Nanobody design review: a bacterial RidA family protein

The nanobody covers a largely helical, highly charged surface of a bacterial RidA family protein, along with neighbouring loop and strand residues.

Target sequence: MSTIRHVHQIPGYPAPHSPYSHAVVANGFVFVSGQIPVRPGGGPTEVVGATMQEQTRQCLRNVQAILEAAGSSLDRVVKVTVLLARPELYREMNEAYAEFFPGPKPARAMARFGADIPGVQVAIEAVALAG

Starting nanobody: QVQLVESGGGSAQPGGSLRLSCAVSGSIDGLISLGWFRQAPGKQRELVARISARDGSTNYADSVKGRFTISRDNGWNTVYLQSNSLKPEDSAVYYCNVLLDNNSKFGLPEYWGQGTQVTVSS

Predicted starting complex, target first:
Amino acid sequence: MSTIRHVHQIPGYPAPHSPYSHAVVANGFVFVSGQIPVRPGGGPTEVVGATMQEQTRQCLRNVQAILEAAGSSLDRVVKVTVLLARPELYREMNEAYAEFFPGPKPARAMARFGADIPGVQVAIEAVALAG
Amino acid sequence: QVQLVESGGGSAQPGGSLRLSCAVSGSIDGLISLGWFRQAPGKQRELVARISARDGSTNYADSVKGRFTISRDNGWNTVYLQSNSLKPEDSAVYYCNVLLDNNSKFGLPEYWGQGTQVTVSS
């Protein structure tokens, strides 16, 4: 029987107020909700960094923390979706992104951000192999 | 095509220093950044330092902040890593990295050198 595990307890990450989980583990995969660039343990509107590079780094640090709490890691990521509110800054996003995937690269999609969140230039979601 | 050749690796005592160099040849049109990564046995390759050609900003791994300095020559033909206060944990193969923009929104040409070994005695 396949089971679905919802990840709610992550050190420094309060449970979401909105209708989503930080991550879901099912069928050998971890599905990480889109991460905006806020600090772990900070308020939900506290955006880290003024530049696309700084915000991309924070998004990926958040993805990494959630993956580790779910028993996974960045080197087990198979798919990334990068959501850009500032698509003209894709080079700056790539500069920071490349720092986190120095080995074989996961599959990747890029899309324009569907929601306007003040101050947020980028969000990142990921799928990784569990455990 | 871009080619990268690292040099300056070798052995050091704890607390010592090494200066790594990376010669960059070929066309660097569209240069985004130059960087150094490292890989110890049994570990994943990790960022050490990166310098942006777009705004000159630098980023360092927490483990090397205050001890290592990335720099480059005026023409972006050589990138350096001044590695001070070396620790046994810094022992690794160090790789030079170039990131270019190839005018494709999804393209991200990335080039790596062959690596240079740094060994800090315990």
């Amino acid at each position: 029987m396949s089971t679905i595990r919802h990840v709610h307890q992550i050190p420094g990450y309060p449970a979401p107020h909105s209708p989503y989980s930080h991550a879901v583990v099912a069928n050998g995969f971890v599905f990480v909700s889109g991460q905006i660039p806020v600090r772990p343990g900070g308020g939900p509107t506290e955006v880290v960094g003024a530049t696309m590079q700084e915000q991309t780094r924070q998004c990926l640090r958040n993805v990494q923390a959630i993956l580790e709490a779910a028993g996974s890691s960045l080197d087990r990521v198979v798919k990334v979706t990068v959501l850009l509110a500032r698509p003209e800054l894709y080079r700056e996003m790539n500069e920071a992104y490349a720092e986190f995937f120095p080995g074989p690269k996961p599959a990747r999609a890029m899309a324009r951000f569907g929601a306007d969140i003040p101050g947020v230039q980028v969000a990142i979601e990921a799928v990784a192999l569990a455990g | 095509q871009v080619q990268l050749v690292e040099s300056g690796g070798g052995s050091a005592q704890p607390g010592g220093s090494l200066r790594l160099s990376c010669a960059v040849s070929g066309s660097i049109d569209g240069l985004i950044s130059l960087g150094w990564f490292r890989q110890a046995p049994g570990k994943q390759r990790e960022l050490v330092a990166r310098i942006s050609a777009r705004d000159g900003s630098t980023n360092y791994a927490d483990s090397v902040k205050g001890r290592f300095t990335i720099s480059r020559d005026n023409g972006w033909n050589t990138v350096y890593l001044q590695s001070n206060s070396l620790k046994p944990e810094d022992s690794a193969v160090y790789y030079c990295n170039v990131l270019l923009d190839n005018n494709s929104k999804f393209g991200l040409p990335e080039y790596w050198g062959q690596g240079t070994q740094v060994t800090v005695s315990s």

Numbering runs sequentially along each chain and follows no antibody scheme. At the start, CDR1 and CDR2 meet the target helix bearing R91, E95 and E99, CDR3 reaches target Y90, N94, K105 and M110, and the framework lies against target D75, E99 and P102. Every structure and outcome here comes from computation, with no laboratory measurement behind it.

1. The first round combines R54S, K105S and F106Y. Binder R54 forms a salt bridge with target E92 and lies against the like-charged R91, while binder K105 and F106 rest on target Y90 and M110, respectively. With all three substitutions, the complex is predicted to be about as stable as before, so the starting design remains the running best. S54 has no steady contact, S105 only grazes Y90, and Y106 still meets M110. The lost contacts may be dispensable, or the changes may offset one another.

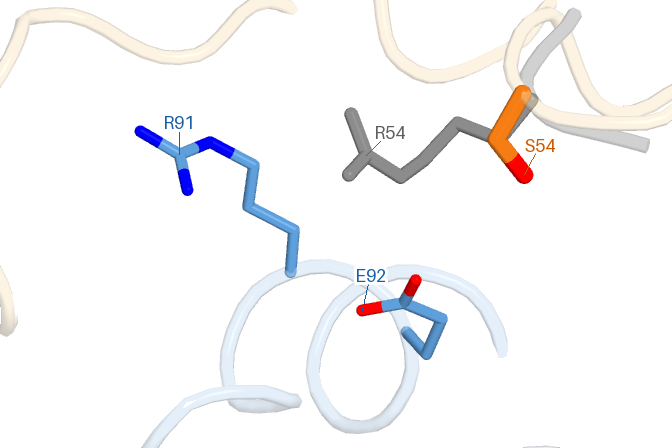
R54S beside target R91 and E92, with the old side chain in gray, the new one in orange and target residues in blue. Dashes in these pictures mark polar contacts in a single prediction; the discussion ignores those that don't recur across predictions.

2. I51L alters a CDR2 residue that only brushes target E95. The variant is expected to leave the binder about as able to bind, and it is not kept. Leucine brushes E95 too, although binder R54 no longer packs against target E92. So marginal a position probably accepts either isomer.

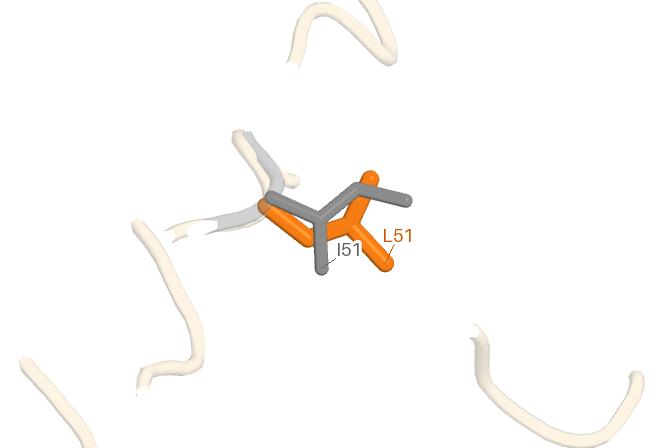
I51L, with no target residue near enough to be drawn.

3. D101K reverses the charge of a CDR3 aspartate that hydrogen-bonds to target Y90 and forms a salt bridge with R91. In silico, it should lower affinity sharply, and D101 stays. The variant cannot be placed reliably on the target, plausibly because lysine sets a positive charge against R91 where a negative one sat.

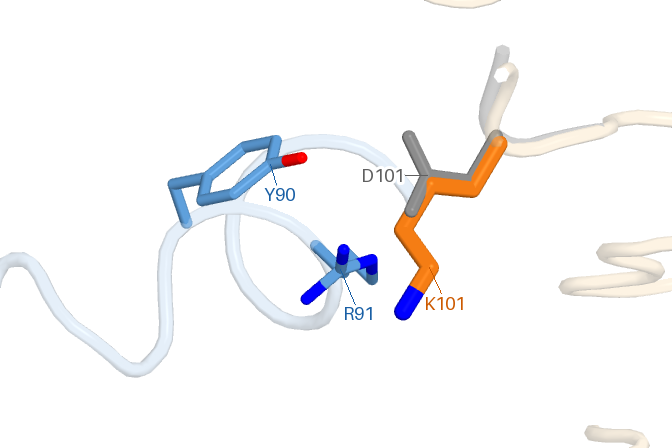
D101K with target Y90 and R91.

4. L108E replaces a CDR3 leucine that rests on target N94. In the model it appears highly beneficial to binding, and it becomes the running best. E108 has no steady partner, but binder D55 gains a hydrogen bond to target Q53, and binder N59 now packs against target E99. The binder may settle differently, though the contacts at position 108 do not explain the gain.

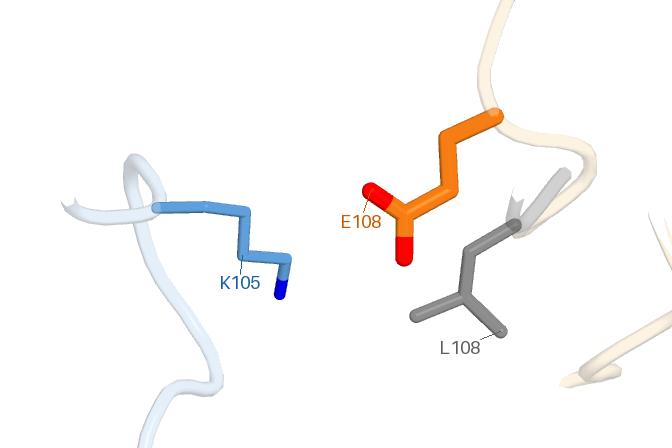
L108E with target K105.

5. I32V shortens a CDR1 side chain that lies against target R91 and E95. The variant is predicted to bind far more weakly than the running best and is dropped. No dependable pose emerges. Isoleucine's extra carbon may be needed to reach the aliphatic stems of those two charged residues.

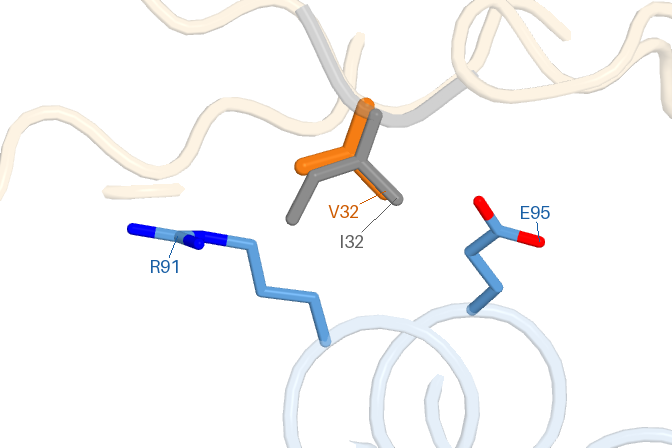
I32V with target R91 and E95.

6. This round makes L34M, R54S and F106V. In the running best, binder L34 and F106 have no steady contact, while R54 still pairs with target E92 and crowds R91. The prediction flags a possible affinity gain, and all three are carried forward. M34 and V106 make no lasting contact, and S54 skims target Q53, E92 and E95. Binder L99 gains packing against target A98, while the two contacts gained in round 4 disappear. Relief of repulsion from R91 may help, but R54S was also part of the neutral first round, and no single substitution can take the credit.

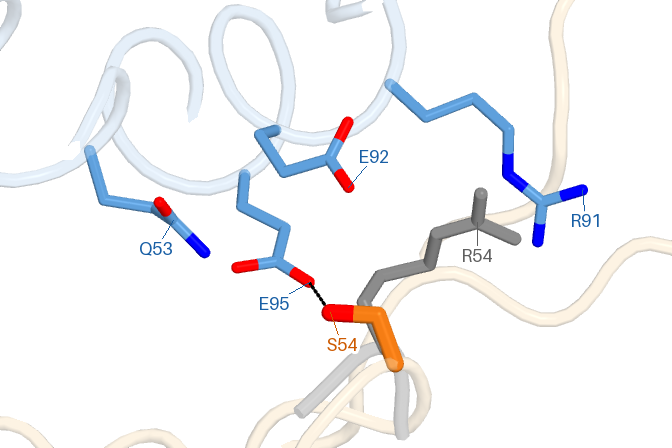
R54S with target Q53, R91, E92 and E95.

7. P109L replaces a CDR3 proline with no steady target contact. Assuming the binder acquires it, the modelled complex will be much less stable, so the running best stands. L109 also finds no partner. Binder E108 now packs against and hydrogen-bonds to target N94, while binder R50 loses its salt bridge and packing with E95 and moves away from target R57. Proline may shape the loop in this sequence, with effects felt across the interface.

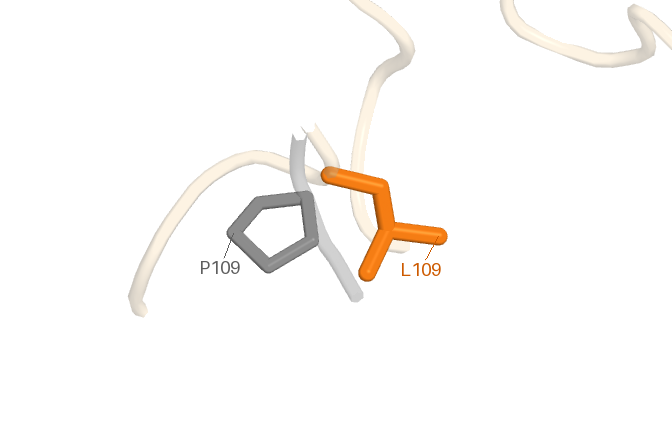
P109L, with no target residue near enough to be drawn.

8. N102T changes another CDR3 residue without a regular partner. The variant is expected to leave binding much as it was and is not adopted. Threonine makes no steady contact either, which probably explains why exchanging these neutral polar residues matters little.

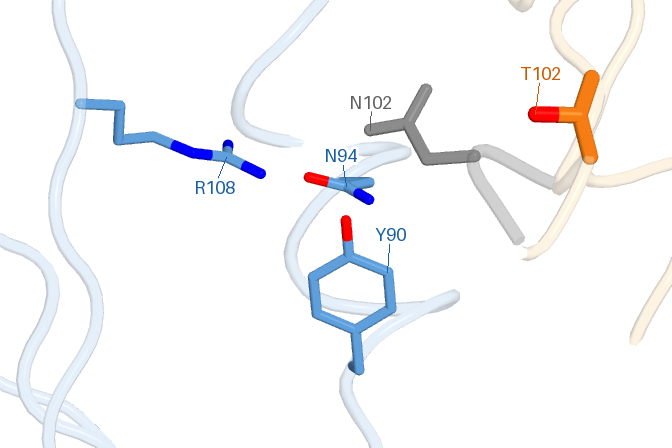
N102T with target Y90, N94 and R108.

9. I28L in CDR1 comes with E108V in CDR3, and neither old residue touches the target consistently. In silico, the pair should lower affinity, and it is set aside. V108 rests on target N94, L28 has no steady contact, and binder R50 again loses its hold on target E95. That loss may contribute, but the two substitutions cannot be judged separately here.

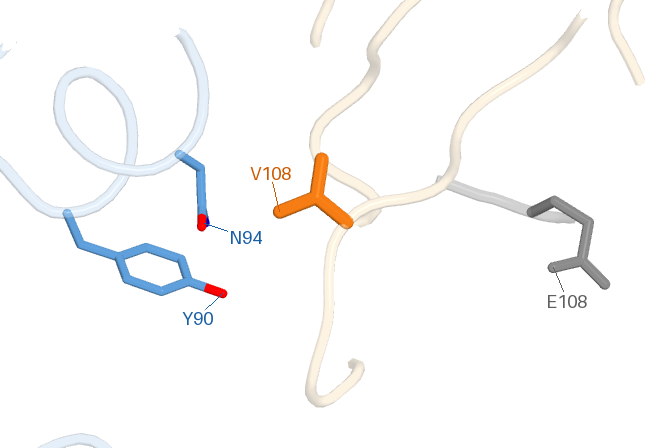
E108V with target Y90 and N94.

10. R50S removes a CDR2 arginine that packs and forms salt bridges with target E95 and E99, close to the like-charged R57. It appears severely detrimental to predicted binding, and R50 is retained. The model finds no convincing placement for the variant. Serine is presumably too short, and lacks the charge, to engage both glutamates.

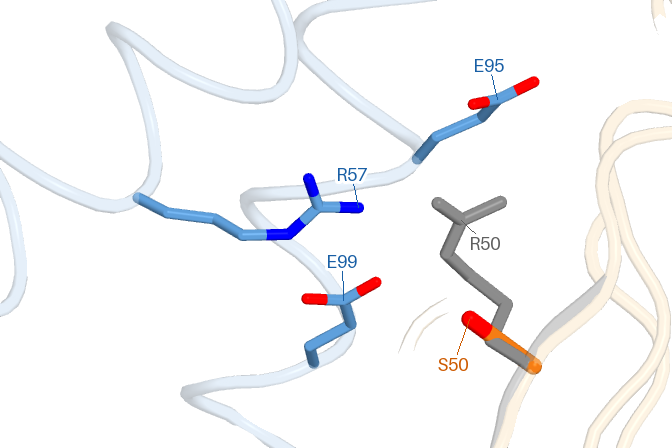
R50S with target R57, E95 and E99.

11. N59R replaces a CDR2 asparagine that lies against target R57 and hydrogen-bonds to E99. The variant is expected to show much weaker binding than the running best and is discarded. R59 forms a salt bridge with E99 but also sits close to target R57 and R61. Repulsion from those arginines probably outweighs the new pairing.

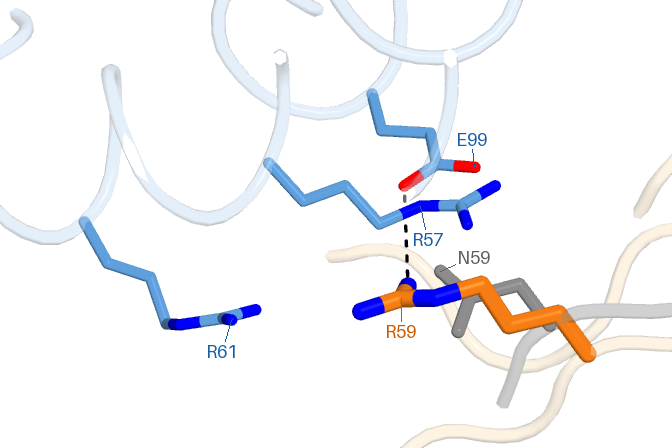
N59R with target R57, R61 and E99.

12. S52E, A53V and S54A change three consecutive CDR2 residues. S52 hydrogen-bonds to target E95, A53 has no steady contact, and S54 skims target Q53, E92 and E95. The computed result flags a possible large loss of affinity, and none is kept. The variant has no reliable pose. A glutamate facing E95 is a likely cause, although the other two substitutions may contribute.

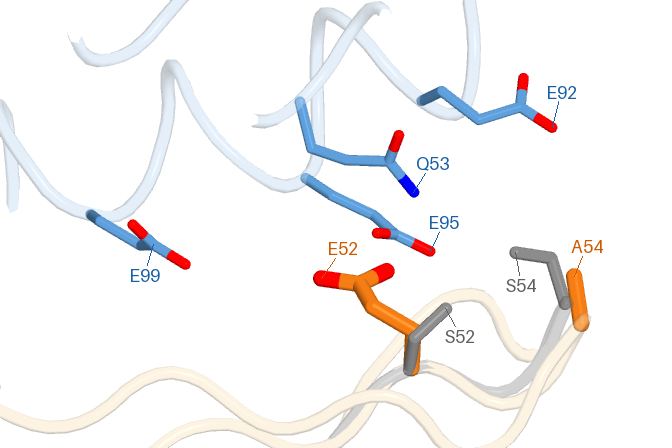
S52E and S54A with target Q53, E92, E95 and E99.

13. E108V and P109L now come together, at CDR3 positions that have no steady contact in the running best. With both, the complex is predicted to be more stable, and this becomes the running best. V108 rests on target N94, while L109 has no partner. The backbone of binder V106 gains hydrogen bonds to target N94 and R108, and binder K105 packs against target Y90. Since P109L alone fares far worse in round 7, valine at 108 evidently helps when leucine follows it. Together they may let the loop bring its backbone up to the target.

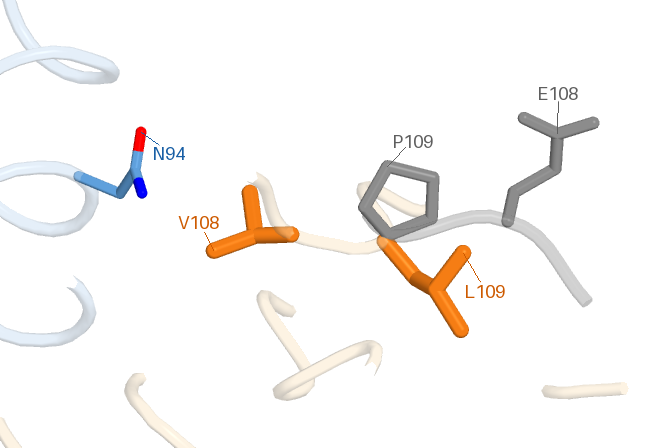
E108V and P109L with target N94.

14. G107Y puts a large ring on a CDR3 glycine that lightly touches target Y90, N94 and R108. The variant is expected to leave the binder less able to bind, so glycine stays. Tyrosine only grazes the same residues, and binder D101 loses its packing against Y90. The added bulk, or the loss of glycine's backbone freedom, may disturb the loop.

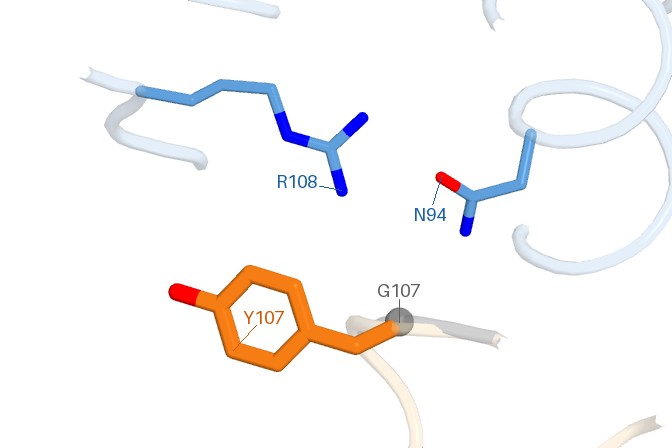
G107Y with target N94 and R108.

15. E110M replaces the CDR3 glutamate that forms a salt bridge with target K105. In silico, it should lower affinity greatly, and it is not carried forward. Methionine lies against target A98 and K105, but this nonpolar contact apparently cannot stand in for the charge pair.

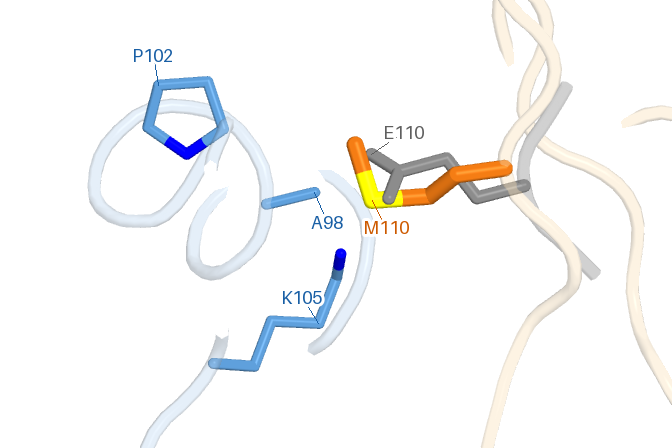
E110M with target A98, P102 and K105.

16. N102D puts a negative charge at a CDR3 position with no steady contact. It appears beneficial to modelled binding and enters the running best. D102 has no steady partner either, so contacts do not explain the result. Because neutral threonine changes little here, longer-range attraction to the target's basic residues is one possibility.

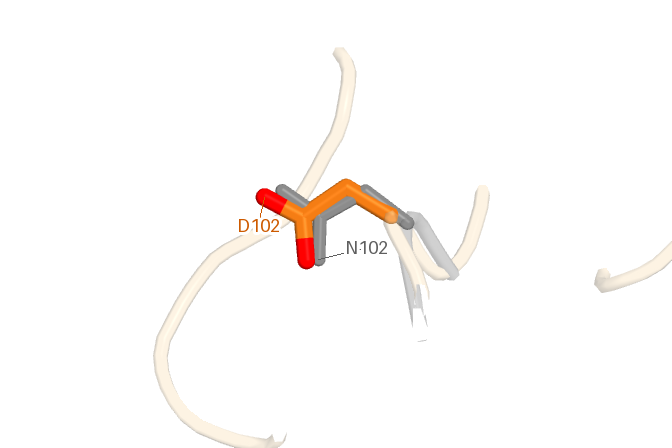
N102D, with no target residue near enough to be drawn.

17. V106P replaces a CDR3 valine that rests on target M110 and hydrogen-bonds through its backbone to target N94 and R108. The variant is predicted to bind more weakly than the running best and is dropped. P106 only brushes target Y90 and M110, both hydrogen bonds are gone, and binder D101 and K105 stop packing against Y90. Proline lacks an amide hydrogen and restricts the backbone, either of which could unseat this segment.

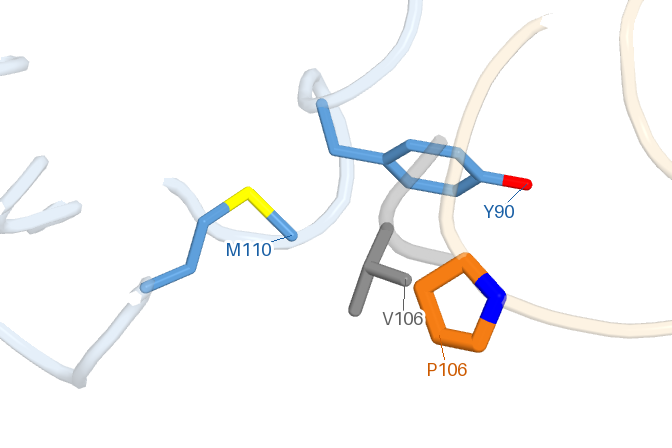
V106P with target Y90 and M110.

The best design overall comes from round 16 and carries L34M, R54S, N102D, F106V, L108V and P109L relative to the start. It is predicted to bind far better than the starting nanobody, and its interface is modelled with confidence.

Final nanobody: QVQLVESGGGSAQPGGSLRLSCAVSGSIDGLISMGWFRQAPGKQRELVARISASDGSTNYADSVKGRFTISRDNGWNTVYLQSNSLKPEDSAVYYCNVLLDDNSKVGVLEYWGQGTQVTVSS

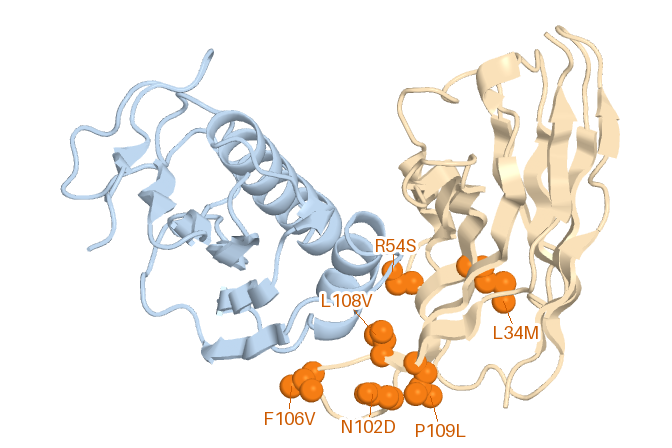
The whole final complex, with the target in pale blue, the binder in pale orange and side chains that differ from the start as orange spheres.

The predictions favor a binder that matches this surface's charges: binder R50 against target E95 and E99, binder D101 against target R91, and binder E110 against target K105. They also favor isoleucine at binder position 32 and neutral asparagine at 59, and probably a small hydrogen-bonding residue at 52. Framework F37, Q44, R45, L47 and W112 contact the target in both the starting and final designs but remain untested.

In CDR3, the preferred arrangement has aspartate at 102, a backbone able to hydrogen-bond at 106, glycine at 107, and V108 with L109 as a pair. The predictions argue against adding positive charge beside target R57, R61 or R91, shortening binder I32, removing the charge of binder R50 or E110, and introducing L109 while E108 remains. More tentatively, they discourage an acidic side chain facing target E95.